Target, an IS200-like transposase from Pseudomonadota (possibly a single domain): MARLPRIVIPGHPHHITQRGNRRSRVFFDEGDYVLYVDLLSEAALKFGTEIWSYCLMPNHVHLIAVPSDKNGLRETFADAAILAISMHT

Starting antibody Fv: VH: QVQLVESGGGLVQPGRSLRLSCAASGFTIEDAIMHWVRQVPGKGLEWVSGIINIRGRTVYADFVKGRFTIARDNAKNSLFLQMNSLRAEDTALYYCAKASFDLSTVHLYMDVWGQGTTVTVSS VL: AIQMTQSPSSLSASVGDRVTITCRTSQTIGSFLNWYQQKPGKAPKLLIYDASTLQSGVPSRFSGSGYGTDFTLTISSLQPEDFATYFCQQYNIRQRAFGQGTKVEIK

Predicted structure:
Amino acid sequence: MARLPRIVIPGHPHHITQRGNRRSRVFFDEGDYVLYVDLLSEAALKFGTEIWSYCLMPNHVHLIAVPSDKNGLRETFADAAILAISMHT
Amino acid sequence: QVQLVESGGGLVQPGRSLRLSCAASGFTIEDAIMHWVRQVPGKGLEWVSGIINIRGRTVYADFVKGRFTIARDNAKNSLFLQMNSLRAEDTALYYCAKASFDLSTVHLYMDVWGQGTTVTVSS
Amino acid sequence: AIQMTQSPSSLSASVGDRVTITCRTSQTIGSFLNWYQQKPGKAPKLLIYDASTLQSGVPSRFSGSGYGTDFTLTISSLQPEDFATYFCQQYNIRQRAFGQGTKVEIK
């Protein structure tokens, strides 16, 4: 689940974190990281969000993201969160 | 030695099908991030498809529109591309490529390519 | 889809010349850009990844720079073996889009 900042300022960078479920890894092989980046970048394009950096770890991620409107982070990470959960199944 | 060898190209009429193969040596294809990339003679490169993790997750370029299927045969250590409903614009040299991913920098690049196999779609 | 535009489409230069090729993207891709070299009849070869990092075995006359939407490949002193087509490629967006290429011809 993504931890979004309470205050969102369009056009400015924001720190985002996502974690796997308790005791679950999110990423099991090198390709899982590639899949995550692919899915997130697609959602980001759809909702006008720029992803400036990725820091990926087996059980969580840290991101710097720049939304184009007040709802952009929520919309982007809601779509990507669904896709990240599906990588587990 | 890491090596990729494509085969299966040829001349085919529009609307017909063709199956491309790519034999891998020097690494295990099941563990690899693999792509098909095509090149129209005298023009640029165009990414077609990828199979990107051990569970076989596939991704496709938008122009594919369900016509192509990427798959691997782990027993033969081979990648293939099933191309259906071929069109004249699918005429190209088709490359098989292995990508490497650097987790610490989050960088993906295609560092091993085959020689390519030519597909010509013409009446 | 992200547009990748290289400039120029082709150029002729002499051995020893400094050559500059640009790649412009329609959206920011950070530093997530690769450069490939393709010689006639050969598969592409990776030169640079992460906008500016040389791949192992690539001569130091090649350099890359840029961030966001504007990227440059520079060959500081063109050699006869550098006759090739050069492609930029982005990987920050699901589609691994390539530029249309820049053909470098040696006079």
């Amino acid at each position: 689940m993504a931890r979004l900042p309470r205050i969102v300022i369009p056009g400015h960078p924001h720190h985002i974190t996502q974690r796997g479920n308790r005791r679950s890894r999110v990423f099991f092989d090198e390709g899982d990281y590639v899949l995550y980046v692919d899915l997130l970048s697609e959602a980001a394009l759809k909702f006008g969000t720029e992803i400036w950096s990725y820091c990926l770890m087996p059980n969580h991620v840290h991101l710097i993201a720049v939304p184009s409107d007040k709802n952009g982070l929520r919309e982007t990470f809601a779509d990507a969160a669904i896709l990240a959960i599906s990588m587990h199944t | 030695q890491v090596q990729l060898v494509e085969s299966g190209g040829g001349l085919v009429q529009p609307g017909r099908s063709l199956r491309l193969s790519c034999a891998a040596s020097g690494f295990t294809i099941e563990d690899a991030i693999m792509h098909w990339v095509r090149q129209v003679p005298g023009k640029g490169l165009e990414w077609v498809s990828g199979i990107i993790n051990i569970r076989g997750r596939t991704v496709y370029a938008d122009f594919v529109k369900g016509r192509f299927t990427i798959a691997r045969d782990n027993a033969k250590n081979s990648l293939f591309l099933q191309m259906n409903s071929l069109r004249a614009e699918d005429t190209a040299l088709y490359y098989c490529a292995k990508a490497s991913f650097d987790l610490s920098t989050v960088h993906l690049y295609m560092d091993v390519w085959g020689q390519g196999t030519t597909v010509t779609v013409s009446s | 889809a992200i547009q990748m535009t290289q400039s120029p489409s082709s150029l002729s230069a002499s051995v020893g010349d400094r050559v500059t090729i640009t790649c412009r993207t329609s959206q920011t891709i950070g530093s997530f850009l690769n450069w490939y070299q393709q010689k006639p009849g050969k598969a592409p070869k990776l030169l640079i990844y992460d906008a500016s990092t040389l791949q192992s075995g690539v001569p130091s006359r090649f350099s890359g720079s840029g961030y966001g939407t504007d990227f440059t490949l520079t060959i500081s002193s063109l050699q006869p073996e550098d006759f090739a087509t050069y492609f930029c490629q982005q990987y920050n967006i699901r589609q691994r889009a390539f530029g249309q290429g820049t053909k470098v011809e040696i006079k």

The site was mostly helical, running from the loop residue Asp29 to Leu45, with Tyr54 and Leu56 on a neighboring strand. It mixed acidic side chains (Asp29, Glu30, Asp32, Asp38, Glu42) with hydrophobic ones. Binder residues are marked HC (heavy chain) or LC (light chain) and numbered sequentially along each chain; unmarked residues are the target's. All structures and changes in binding were predicted, not measured. Each candidate was built on the best design so far, called the template.

The first candidate changed HC Asn53 to Lys and LC Phe32 to His. The asparagine had touched Gly31 and hydrogen-bonded to Asp32, and the phenylalanine had rested on Tyr54. The pair made for a far worse predicted binder. The complex could not be modelled reliably, leaving the cause unclear.

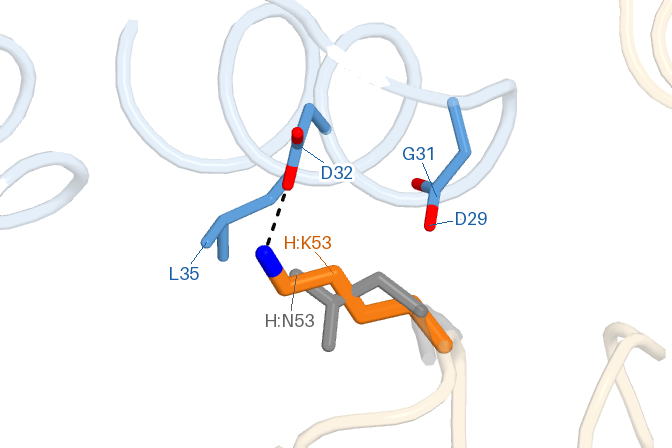
HC Asn53 to Lys near Asp29, Gly31, Asp32 and Leu35, with the old side chain gray, the new one orange and the target blue. Only one of the repeated predictions is pictured each time, with dashes for its possible hydrogen bonds; a bond that most other predictions lack is treated as absent in the text.

Next came HC Leu103 to Val and LC Arg94 to Lys. The leucine had contacted Tyr33 and Leu56; the arginine had touched Asp38 and formed a salt bridge with Glu42. This candidate was predicted to engage the target more strongly and became the template. The valine kept both partners, while the lysine kept only Asp38, so the contacts did not explain the gain.

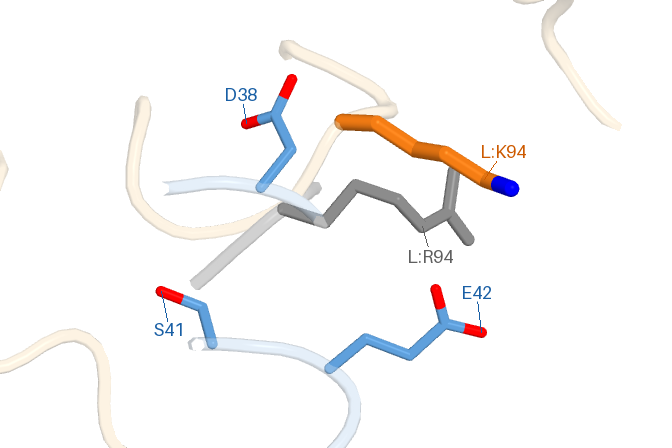
LC Arg94 to Lys beside Asp38, Ser41 and Glu42.

HC Asn53 to Ser, HC Arg57 to Asn and HC Phe101 to Arg altered the residues facing, respectively, Gly31 and Asp32, Leu35, and Glu30, Tyr33 and Val34. The template remained by far the better predicted binder. No dependable binding arrangement emerged, though putting a charge against hydrophobic Tyr33 and Val34 may have contributed.

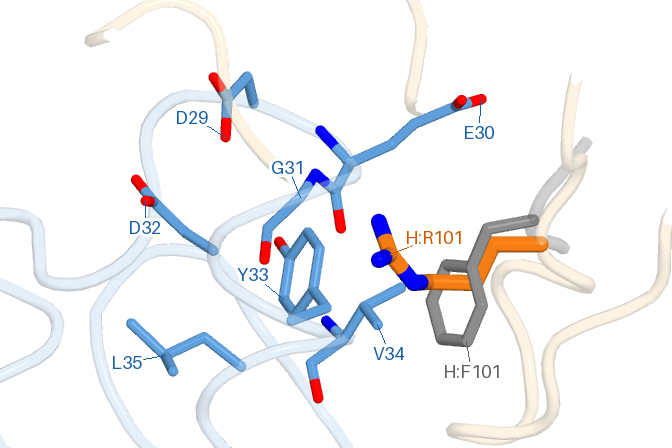
HC Phe101 to Arg, overlaid on the earlier complex, near target residues Asp29 through Leu35.

LC Asn92 to Phe replaced a residue that hydrogen-bonded to Ser41 through both backbone and side chain. All told, the variant was predicted to bind more strongly, and it was carried forward. The backbone bond survived, and the ring lay against Ser41 and Leu45. Covering the leucine probably outweighed the lost polar contact.

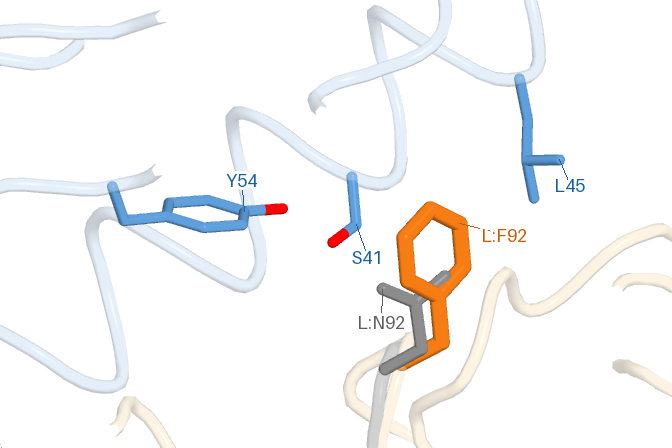
LC Asn92 to Phe with Ser41, Leu45 and Tyr54.

LC Phe92 to Ala then removed that ring from Ser41 and Leu45. The substitution made for a worse predicted binder. Only the backbone bond remained, suggesting that the benefit had come from side-chain packing.

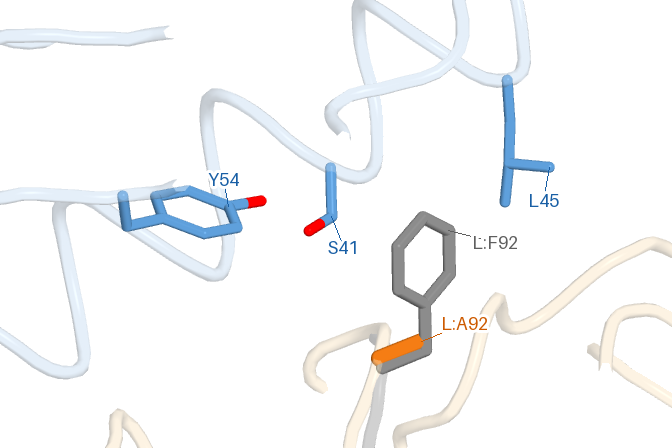
LC Phe92 to Ala with Ser41, Leu45 and Tyr54.

HC Asn53 to Lys was tried alone, replacing the amide that touched Gly31 and bonded to Asp32. In the model, it engaged the target less strongly than the template did. The lysine contacted Gly31 and Leu35 and formed a salt bridge with Asp32, but HC Ile54 lost its backbone hydrogen bond to Asp29. The longer side chain may have unsettled the loop despite its complementary charge.

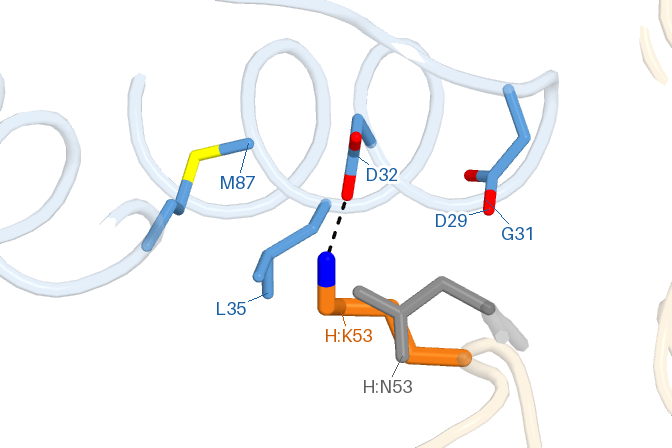
HC Asn53 to Lys among Asp29, Gly31, Asp32, Leu35 and Met87.

The next candidate combined HC Asp31 to Ser, HC Ile54 to Gly and HC Arg57 to His. The aspartate had grazed Asp29, the isoleucine had touched Asp29 and bonded to it through the backbone, and the arginine had lain on Leu35. The candidate outperformed the template in predicted binding and replaced it. The serine settled against Asp29, the glycine kept the backbone bond, and the histidine stayed on Leu35. HC Ile52 moved from Leu35 to Gly31 and Val34. Removing an acid near Asp29 plausibly helped, although no substitution could be credited separately.

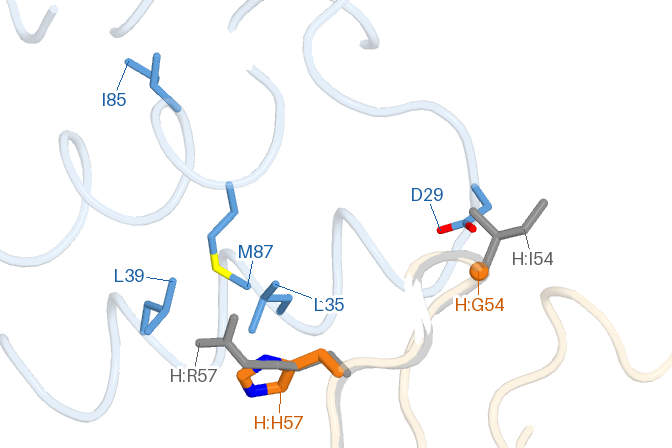
HC Arg57 to His and HC Ile54 to Gly, with Asp29, Leu35, Leu39, Ile85 and Met87.

HC Ser31 to Arg changed a residue resting on Asp29. Overall, the variant was predicted to bind about as well, and the serine stayed. The arginine added a salt bridge to Asp29, perhaps worth little after the cost of shedding water and immobilizing a long side chain.

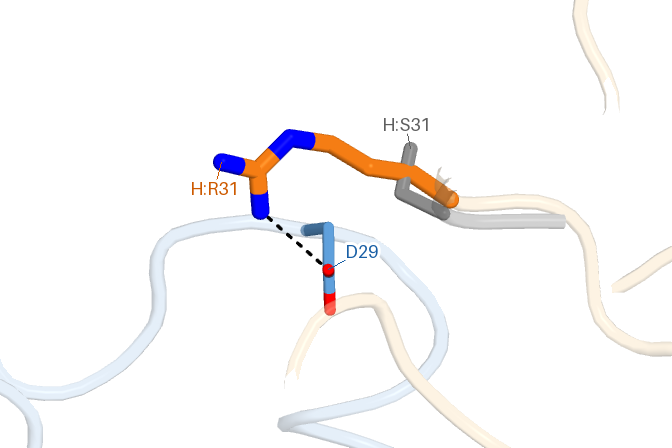
HC Ser31 to Arg beside Asp29.

HC Ile52 to Leu, HC Asn53 to Asp and LC Phe32 to Tyr followed. The original residues had met Gly31 and Val34, Gly31 and Asp32, and Tyr54, respectively. Together the substitutions made for a worse predicted binder. The leucine traded Gly31 for Leu35 and the tyrosine kept Tyr54, but the aspartate put a negative charge beside Asp32. LC Phe92 also left Ser41 and Leu45 for Val37. Either the repulsion or that displacement could have mattered.

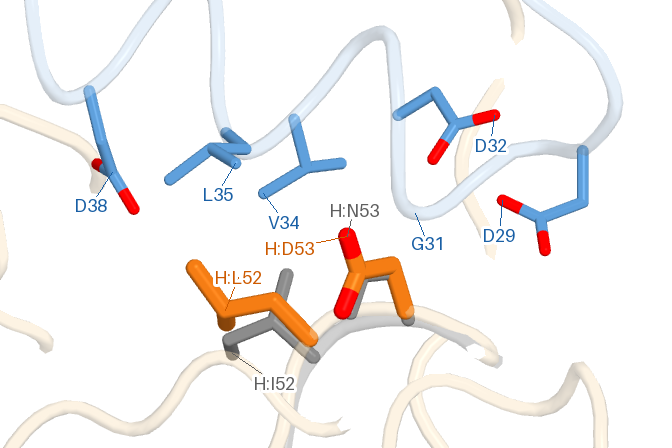
HC Asn53 to Asp and HC Ile52 to Leu, with Asp29, Gly31, Asp32, Val34, Leu35 and Asp38.

Another candidate carried HC Asn53 to Ser, HC Gly54 to Arg and LC Phe32 to Trp, where the template bonded to Asp32, bonded to Asp29 and touched Tyr54, respectively. It was predicted to engage the target less strongly than the template. The serine hardly reached Gly31 or Asp32, and the arginine touched Asp29 without the backbone bond. The tryptophan covered Ser41 as well as Tyr54, apparently too little to offset the lost hydrogen bonds.

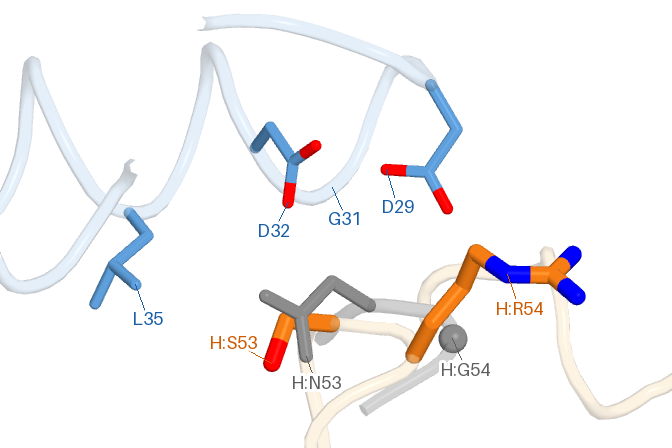
HC Asn53 to Ser and HC Gly54 to Arg, with Asp29, Gly31, Asp32 and Leu35.

HC Arg55 to Gly, LC Phe92 to Asn and LC Arg96 to Phe were made together. In the template, HC Arg55 lay against Met87 and hydrogen-bonded to its backbone, LC Phe92 covered Ser41 and Leu45, and LC Arg96 formed a salt bridge with Asp38. The template was expected to remain much the better binder. The glycine and the new phenylalanine found no lasting partner, the asparagine only brushed Asp38, and LC Lys94 lost that residue too. The binder seemed to have given up anchors on both chains.

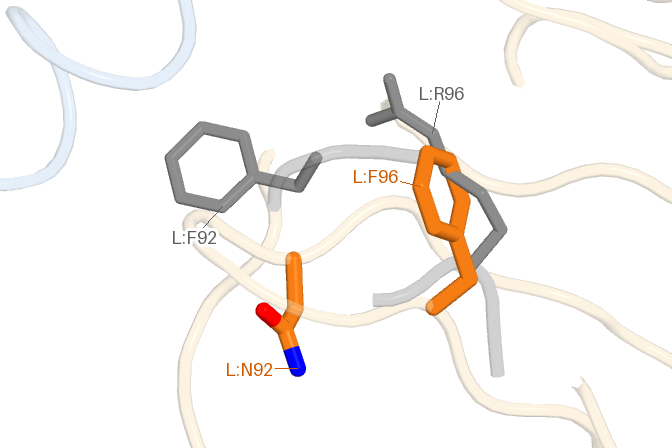
LC Phe92 to Asn and LC Arg96 to Phe, with the old binder overlaid on the new complex and no target residue close enough to draw.

LC Phe32 to Leu and LC Phe92 to Ser replaced the rings on Tyr54 and on Ser41 and Leu45. All told, the variant was predicted to bind far more weakly. The leucine merely grazed Val37, and the serine was only faintly in contact with Asp38 and Ser41. LC Ile93 took over Ser41 and Leu45, but apparently could not make up for the missing rings.

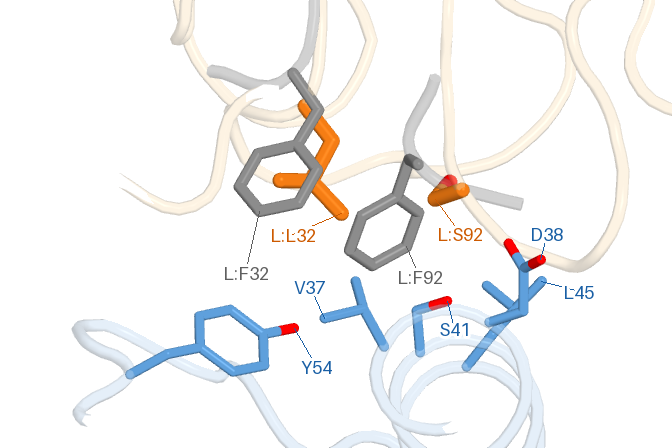
LC Phe92 to Ser and LC Phe32 to Leu, with Val37, Asp38, Ser41, Leu45 and Tyr54.

HC Asn53 to Leu and LC Lys94 to Trp changed residues facing Asp32 and Asp38, respectively. They made for a far worse predicted binder. The tryptophan still touched Asp38, but the leucine held no stable contact, and HC Ser31 and HC Gly54 both lost Asp29. Hydrophobic side chains were probably poor partners for these acids.

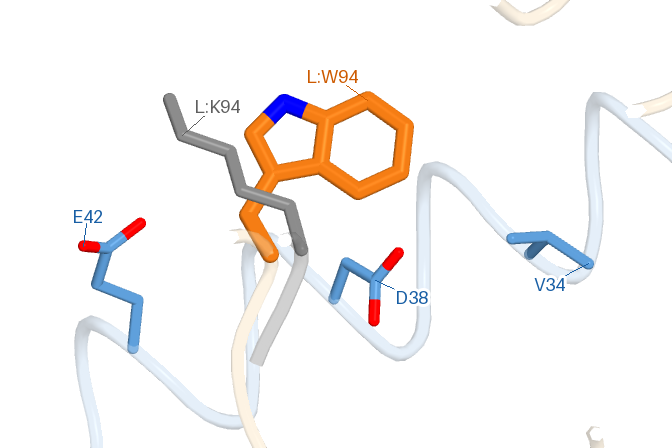
LC Lys94 to Trp near Val34, Asp38 and Glu42.

HC Ile33 to Leu was paired with LC Phe32 to Leu. The isoleucine had touched Glu30 and Gly31, and the phenylalanine Tyr54. The modelled variant engaged the target less strongly than the template. HC Leu33 kept only Glu30, LC Leu32 scarcely reached Tyr54, and HC Leu108 lost Val34. Shape seemed to matter beyond hydrophobicity alone.

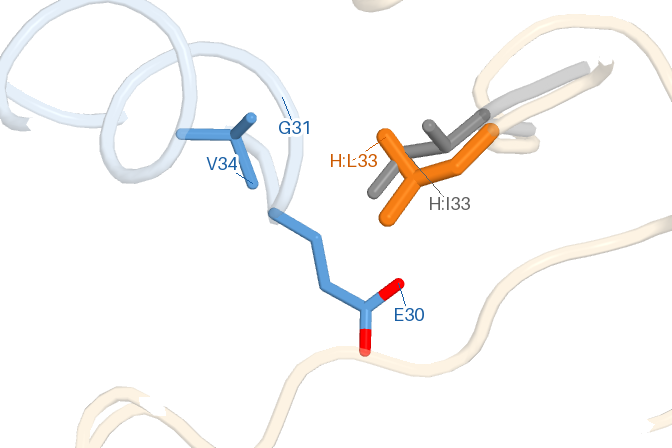
HC Ile33 to Leu with Glu30, Gly31 and Val34.

HC His57 to Arg and LC Phe92 to Asn restored starting residues in place of the rings on Leu35 and on Ser41 and Leu45. The template stayed the better predicted binder. The arginine still touched Leu35, while the asparagine regained its side-chain bond to Ser41 but left Leu45 uncovered, consistent with the earlier single substitutions at LC position 92.

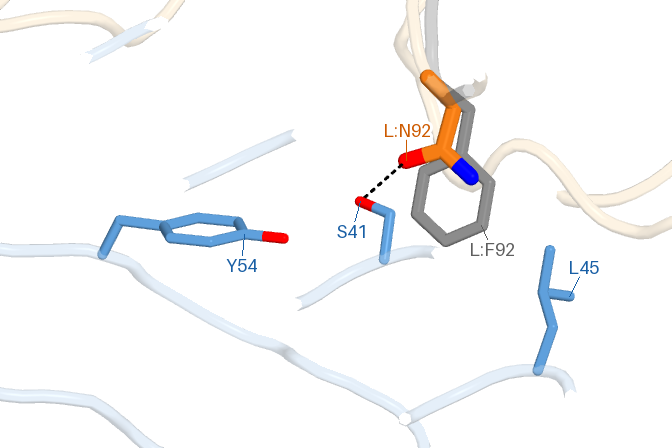
LC Phe92 to Asn with Ser41, Leu45 and Tyr54.

HC His57 to Gln, HC Phe101 to Glu and HC Val106 to Ile altered contacts with Leu35, with Tyr33 and Val34, and with Val37 and Tyr54, respectively. On balance, the variant was predicted to bind far more weakly. The isoleucine kept its partners, but the glutamine nearly lost Leu35, the glutamate only skimmed Glu30, and the binder shifted on the target. Exchanging a ring for an acid on this hydrophobic, acid-flanked patch was a likely contributor.

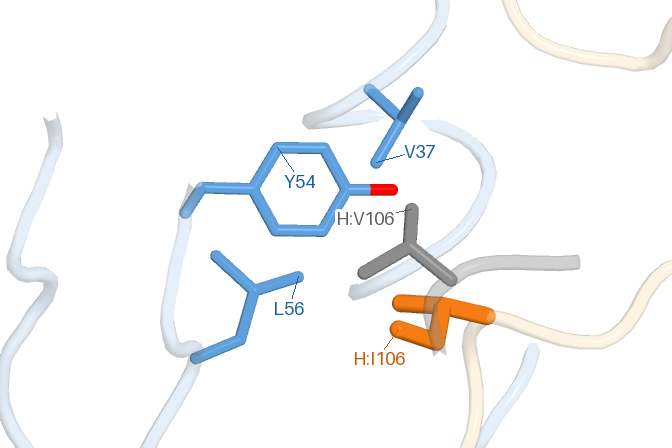
HC Val106 to Ile with Val37, Tyr54 and Leu56.

HC Ile52 to Leu came with LC Thr28 to Tyr and LC Arg96 to Tyr. The isoleucine had touched Gly31 and Val34, the threonine had grazed Leu45, and the arginine had paired with Asp38. The combination made for a far worse predicted binder. The leucine added Leu35, and LC Tyr28 reached Glu50 and hydrogen-bonded to the Ile51 backbone. However, LC Tyr96 only brushed Val34, and HC Asn53 lost its bond to Asp32. The new contacts probably could not replace those with the two aspartates.

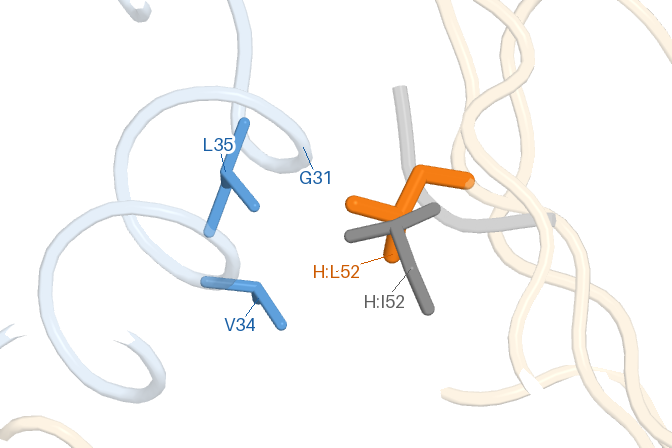
HC Ile52 to Leu with Gly31, Val34 and Leu35.

The best design overall carried HC Asp31 to Ser, HC Ile54 to Gly, HC Arg57 to His, HC Leu103 to Val, LC Asn92 to Phe and LC Arg94 to Lys. It was predicted to bind far better than the starting Fv, with a confidently modelled interface.

Final Fv: VH: QVQLVESGGGLVQPGRSLRLSCAASGFTIESAIMHWVRQVPGKGLEWVSGIINGRGHTVYADFVKGRFTIARDNAKNSLFLQMNSLRAEDTALYYCAKASFDVSTVHLYMDVWGQGTTVTVSS VL: AIQMTQSPSSLSASVGDRVTITCRTSQTIGSFLNWYQQKPGKAPKLLIYDASTLQSGVPSRFSGSGYGTDFTLTISSLQPEDFATYFCQQYFIKQRAFGQGTKVEIK

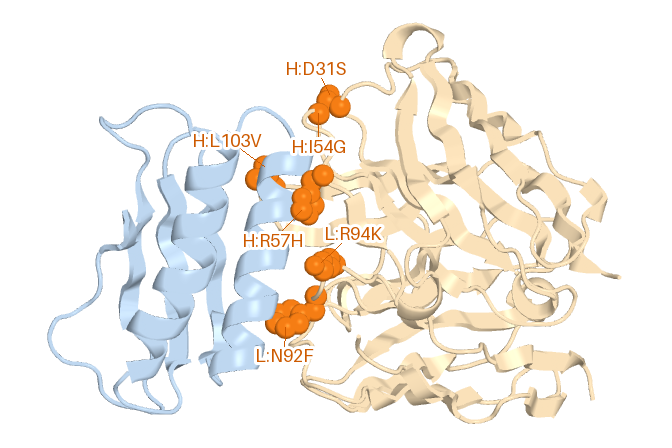
The final complex, with the target pale blue, the binder pale orange and side chains that differ from the start as orange spheres.

The predictions favored hydrophobic packing framed by well-placed polar contacts. The clearest preference was for an aromatic ring at LC position 92, covering Ser41 and Leu45, over a small or polar side chain. At HC position 53, a compact, neutral amide bonding to Asp32 was preferred, with the neighboring HC Gly54 keeping its backbone bond to Asp29. HC position 31 accepted serine or arginine about equally.

Evidence from combined substitutions, and so less certain, supported keeping LC Phe32 on Tyr54, HC Phe101 on Tyr33 and Val34, HC Ile33 and HC Ile52 around Gly31, LC Arg96 paired with Asp38, and HC Arg55 against Met87. HC His57, HC Val103, HC Val106 and HC Leu108 covered further hydrophobic surface. The predictions argued against shrinking the phenylalanines, putting charges on the hydrophobic patch, and facing the aspartates with acids or hydrophobic replacements. Despite the acidic site, an added salt bridge did not by itself improve predicted binding.